Mutations in a minibinder against a ubiquitin-like domain-containing protein

A loop tyrosine, flanked by hydrophobic and charged neighbors, marks the site studied here on a ubiquitin-like domain-containing protein from Rhamnella rubrinervis. The binder is a helical protein of 87 residues. All structures and binding outcomes below are computer predictions, not measurements.

Target sequence: MEVPGPASFLQEKQKIKEIANVEEDRNPVLQPRDPKVSIVAKSSNREDEPINVRETQSAAHLRNKISRRWGIFPPSKITLTRLFHAMEDDHLLSDYYVCEGAEVNVVVHVSPR

Starting binder: GLTKEEKKKRYAKDKKRIVRILRRIRRKVKKVGSPKDQAMLAAILIYRARNTKFIRSLPKSLRKEYIRQLRELEKEFNREIKRRESQ

Predicted structure:
Amino acid sequence: MEVPGPASFLQEKQKIKEIANVEEDRNPVLQPRDPKVSIVAKSSNREDEPINVRETQSAAHLRNKISRRWGIFPPSKITLTRLFHAMEDDHLLSDYYVCEGAEVNVVVHVSPR
Amino acid sequence: GLTKEEKKKRYAKDKKRIVRILRRIRRKVKKVGSPKDQAMLAAILIYRARNTKFIRSLPKSLRKEYIRQLRELEKEFNREIKRRESQ
């Protein structure tokens, strides 16, 4: 069983972006204004929680915010996943298409794992 | 300025366009075969829909409703994909 890595995510992303780009659209996509958005942190053992972020913040920023809000220390016990991939600390939330209402799964690793 | 009647026509036109955009996203996502590809395409299309000239031109109330409907659409895809992955 293999866990997809960052290169696999980029390959999937590029493949699907090409499919998304096939149709021309009279509705141009503009540069994001980087507003604060409310995302949904989902976990198996907690109620869904709305969290305010900006799309240009890093996955590490979100992980640290969840760590503090949920009292889970160290933050490395938390893995964020979206689109079937672990979110990499040094990537932006927008790299995972995080926007208003986006769901981010929160996996908490239990000691002694 | 637009008259009250012209504003009502604009709102109705915008509402119809919102329905068409959501329907098109559904159609495109359903055409790709795997749940993983569907999740990625849905995320891309919904993200793009939030950043178009159209959404920025909407009155505040319609923009909020459109964003809400995009959120519900993503939830719909996530539920179906999760169901398929659990089989």

That tyrosine is the target's Y97. In the starting model, the binder's helix 2 lies against it and against the target helix bearing F9, I16 and A20. Binder helix 3 meets the target's P28 to R33 stretch, while helix 4 reaches the target's R82, F84 and E100 to E103. Each round mutates the binder and is compared with the baseline, the best design up to that point.

Round 1. Y47H ranks worse than the starting design. In helix 2, the binder's Y47 hydrogen-bonds to the target's E55 and lies against E55, Y97, V98 and C99. Histidine keeps the hydrogen bond and the Y97 contact but gives up the remaining packing, which suggests that the larger ring matters as well as its polar tip.

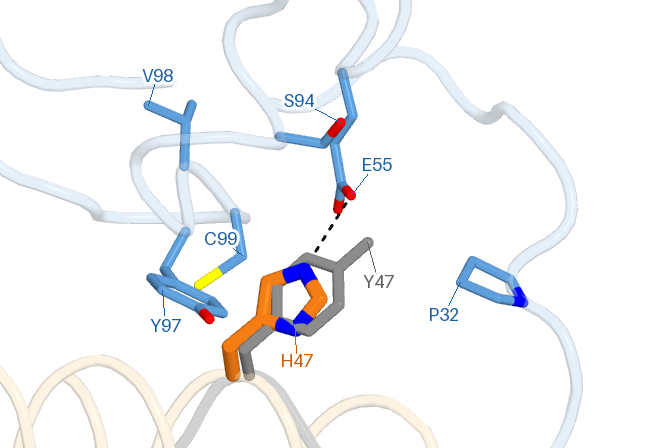
Y47H near target E55, Y97, V98 and C99, with the old side chain in gray, the new one in orange and target residues in blue. Only one of the repeated predictions is pictured each time, with dashes for its possible hydrogen bonds; the description keeps to bonds found in a majority of the models.

Round 2. R24Q with A43I is predicted to diminish binding. Glutamine in helix 1 forfeits the salt bridge from binder R24 to target D25. Isoleucine in helix 2 extends the alanine's contact with target L83 to F9 and Y97, while binder K36 parts from target E12 and F84. The added hydrophobic contact does not rescue the pair, though either mutation could be responsible.

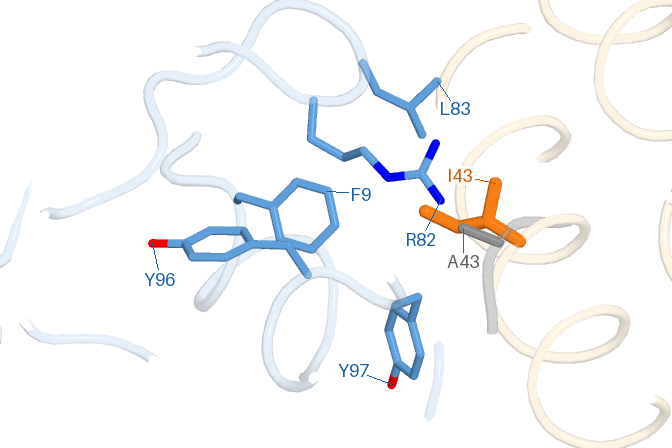
A43I beside target F9, L83 and Y97.

Round 3. With R56H and E74K, predicted affinity falls sharply. In the baseline, binder R56 of helix 3 rests against target L30 and R33 and hydrogen-bonds to the Q31 backbone, and binder E74 of helix 4 forms a salt bridge with target R82. The variant cannot be placed reliably. A lysine facing R82 would turn attraction into repulsion, a plausible cause that is not tested alone.

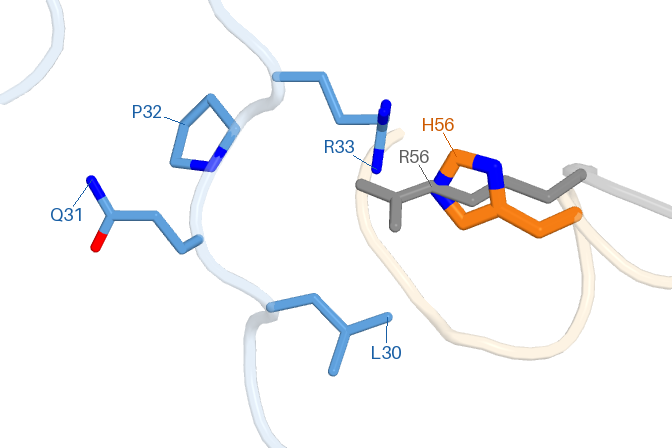
R56H beside target L30, Q31, P32 and R33.

Round 4. R56E scores below the baseline. Glutamate removes the like-charge pairing with target R33, but it retains only the L30 contact and loses the hydrogen bond to the Q31 backbone. Binder K36 also loses its salt bridge to target E12. In this pose, arginine's reach and hydrogen bonding apparently outweigh its awkward charge.

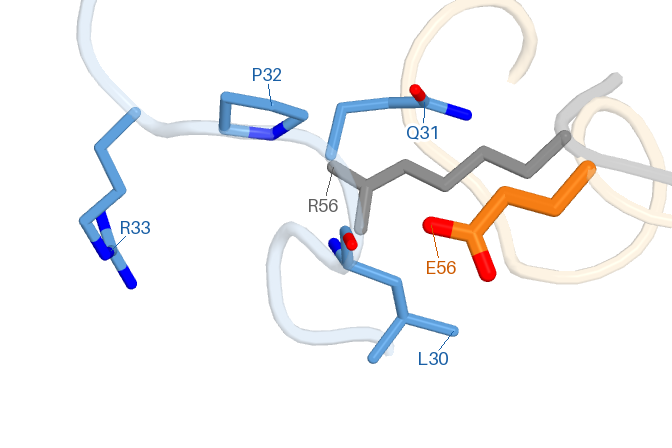
R56E facing the target segment from L30 to R33.

Round 5. K36N with K53Y is strongly disfavored by the calculation. In helix 2, asparagine keeps the lysine's contact with target F84 but not H85 or the E12 salt bridge, and binder D37 now sits near the like-charged E12. In helix 3, tyrosine touches target L30, replacing the packing and backbone hydrogen bond that binder K53 makes with target P28. Both losses may contribute.

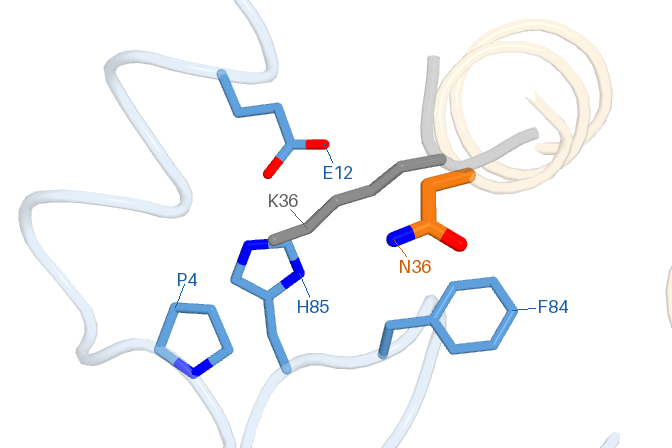
K36N near target E12, F84 and H85.

Round 6. R48L and E85L together rank far worse. Binder R48, in helix 2, hydrogen-bonds to target N21 and touches V29, while binder E85, in helix 4, lies against target F84. The model finds no dependable arrangement for the variant. Leucine cannot supply a side-chain hydrogen bond at position 48, which may matter, although the two effects are not separated.

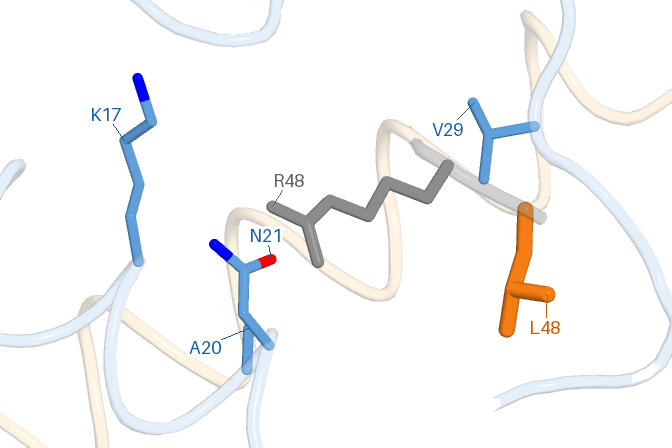
R48L, superposed on the baseline pose, near target A20, N21 and V29.

Round 7. Predicted affinity falls with T52G and N78D. The binder's loop residue T52 hydrogen-bonds to target N27 and contacts V29, whereas glycine only grazes that segment. In helix 4, aspartate replaces the asparagine's hydrogen bond to target E103 with a meeting of negative charges. Either change could account for the result.

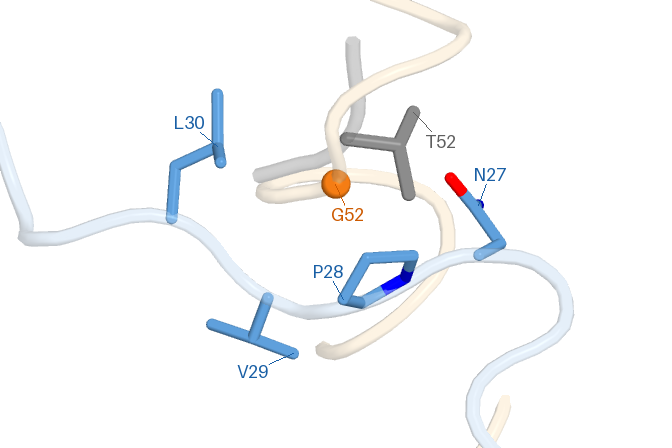
T52G beside target N27, P28, V29 and L30.

Round 8. L41H is predicted to diminish binding greatly. From helix 2, binder L41 nestles against target I16, I19 and A20, and the histidine variant yields no trustworthy complex. A polar ring probably suits this hydrophobic face poorly, since those side chains offer it no hydrogen-bonding partner.

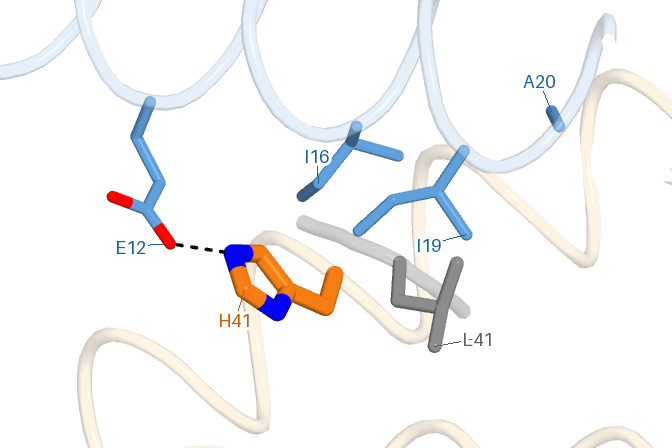
L41H facing target I16, I19 and A20.

Round 9. Y47I with T52I scores far below the baseline. The variant's position on the target is unresolved, but neither isoleucine could make the original side-chain hydrogen bond, from binder Y47 to target E55 or from binder T52 to target N27. The result is consistent with the preference for tyrosine in round 1, without isolating it.

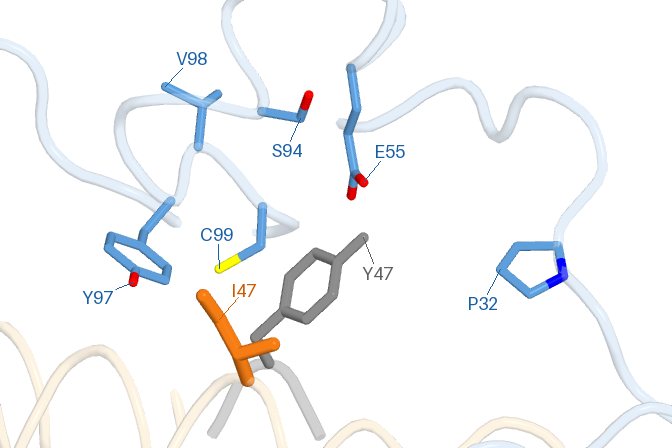
Y47I near target E55, Y97, V98 and C99.

Round 10. The calculation disfavors R48Y with F54L. Tyrosine leans on target E24 in place of the arginine's N21 hydrogen bond and V29 contact. In helix 3, the backbone hydrogen bond between binder F54 and target N27 disappears, and leucine finds no lasting partner. Lost polar contacts at either position may explain the decline.

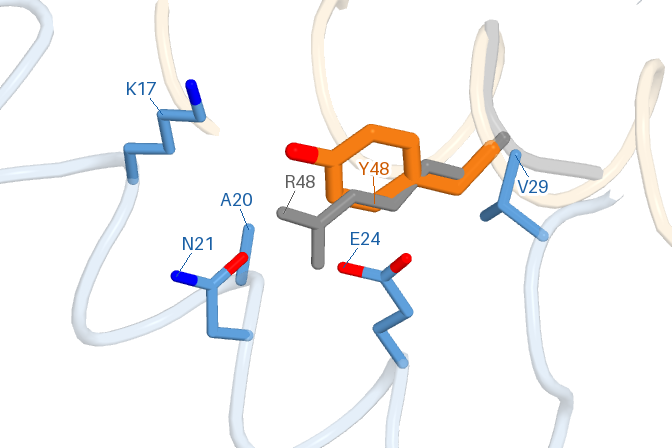
R48Y among target N21, E24 and V29.

Round 11. R50Q is predicted to boost binding. Binder R50, in helix 2, forms a salt bridge with target E55 and touches C99. Glutamine gives up the bridge, keeps C99, and both contacts E100 and hydrogen-bonds to its backbone. Elsewhere, binder M40 gains target Y97, while binder T52 loses its hydrogen bond to target N27. The shorter, neutral amide seems to fit this loop better, and R50Q enters the baseline.

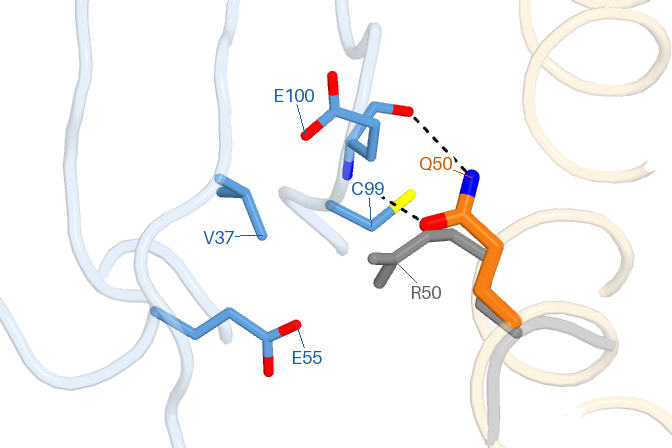
R50Q near target E55, C99 and E100.

Round 12. With I44M and R48K, both in helix 2, predicted affinity rises. Methionine preserves the isoleucine's contacts with target I16, K17 and Y97 and also reaches K13. Binder R48, which by now engages target N21, V29 and, through a salt bridge, E24, gives way to a lysine that touches V22, hydrogen-bonds to the E23 and E24 backbones and pairs with D25. The binder resettles, its R24 releasing target D25 and its K75 gaining a salt bridge to target E103. A flexible hydrophobe and an amine suited to an acidic loop could each help, and both are carried forward.

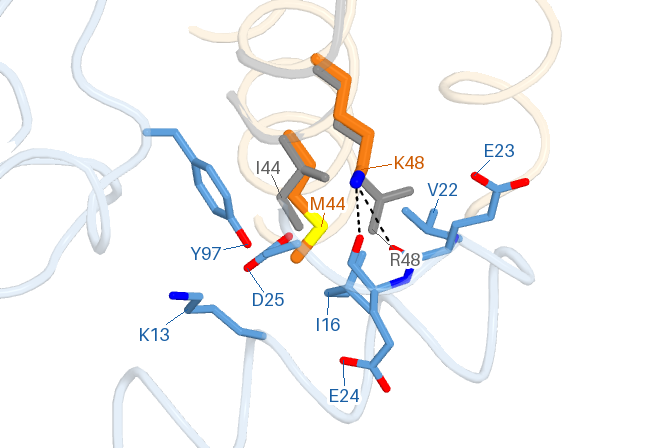
I44M and R48K with target K13, I16, Y97 and the V22 to D25 loop.

Round 13. K82E ranks about level with the new baseline and is not kept. Neither lysine nor glutamate at this helix 4 position makes a persistent contact with the target, which probably explains why the charge reversal is tolerated. Elsewhere, binder K36 forms a salt bridge with target E12, and binder M40 leaves target L83.

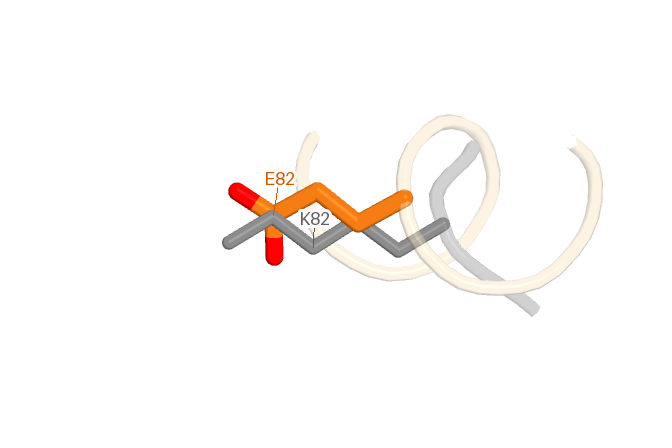
K82E on the binder, with no target residue near enough to be drawn.

Round 14. A39Y leaves predicted affinity essentially unchanged. Alanine in helix 2 only brushes target L83 and F84, whereas tyrosine lies against both, and binder M44 loses target K13. The site evidently has room for a ring, but filling it brings no net predicted benefit, so alanine stays.

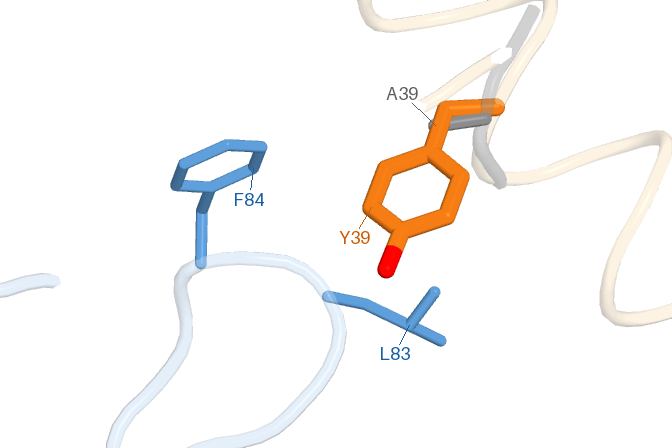
A39Y beside target L83 and F84.

Round 15. A39Y with R71Q scores about the same as the baseline. The tyrosine behaves as in round 14. In helix 4, glutamine relieves the like-charge approach of binder R71 to target R82, keeps the contact with G101, loses A102 and hydrogen-bonds to the E100 backbone. Since A39Y alone is neutral, this exchange appears roughly even too, and neither mutation is retained.

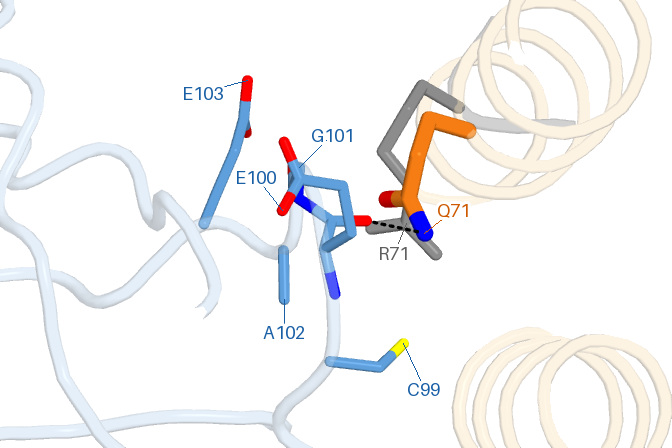
R71Q near target E100, G101 and A102.

Round 16. L45D with Y47D ranks far worse. In helix 2, binder L45 only skims target V22, but binder Y47 now hydrogen-bonds to target R26 and E55 and also lies against S94, Y97, V98 and C99. No credible binding geometry emerges for the variant. Removing the ring and placing a carboxylate near E55 is the likelier cause, though an aspartate near the target's acidic E23 to D25 loop may add to it.

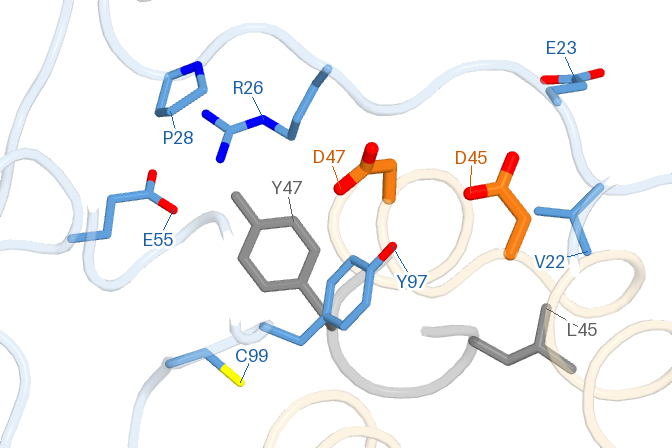
Y47D and L45D, superposed on the baseline pose, near target V22, R26, E55, Y97 and C99.

Round 17. I67K is heavily disfavored by the calculation. Binder I67, in helix 4, rests against target E100. Lysine might be expected to pair with that glutamate, yet it holds no stable target contact. The binder moves, and its Q50 loses the hydrogen bond to the target's E100 backbone. Isoleucine may help seat this part of the binder, although the contacts do not fully explain so large a drop.

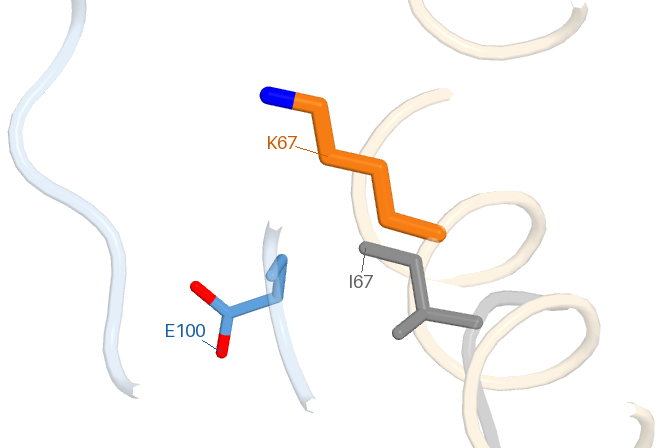
I67K beside target E100.

The best design is the round 12 variant, which carries I44M, R48K and R50Q. It ranks far better than the start, and its interface is predicted with confidence.

Final binder: GLTKEEKKKRYAKDKKRIVRILRRIRRKVKKVGSPKDQAMLAAMLIYKAQNTKFIRSLPKSLRKEYIRQLRELEKEFNREIKRRESQ

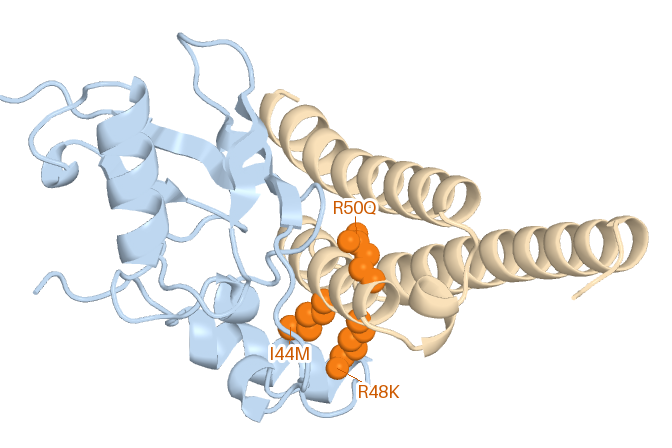
The final complex, with the target in pale blue, the binder in pale orange and side chains that differ from the start as orange spheres.

The predictions favor an interface carried by binder helix 2. Its M40, L41, A43 and M44 present nonpolar side chains to the target's F9, I16, A20, L83 and Y97, with a polar ring at position 41 strongly disfavored. Position 47 prefers tyrosine, which spans the target's Y97 to C99 while hydrogen-bonding to E55 and R26. At position 50, the calculation favors glutamine, bonded to the target's E100 backbone, over arginine. Lysine at 48 complements the target's acidic loop, although its benefit is seen only together with methionine at 44.

Around this core, the predictions support keeping isoleucine at binder position 67 and, on evidence from the starting pose, arginine at 56. Binder D37, E74 and K75 supply opposite charges to target K15, R82 and E103, though none is tested alone. Binder positions 39, 71 and 82 tolerate the changes tried without predicted gain. The changes to avoid are a smaller side chain at 47, a polar one at 41, and charges chosen only because an opposite charge lies nearby, as with R56E and I67K.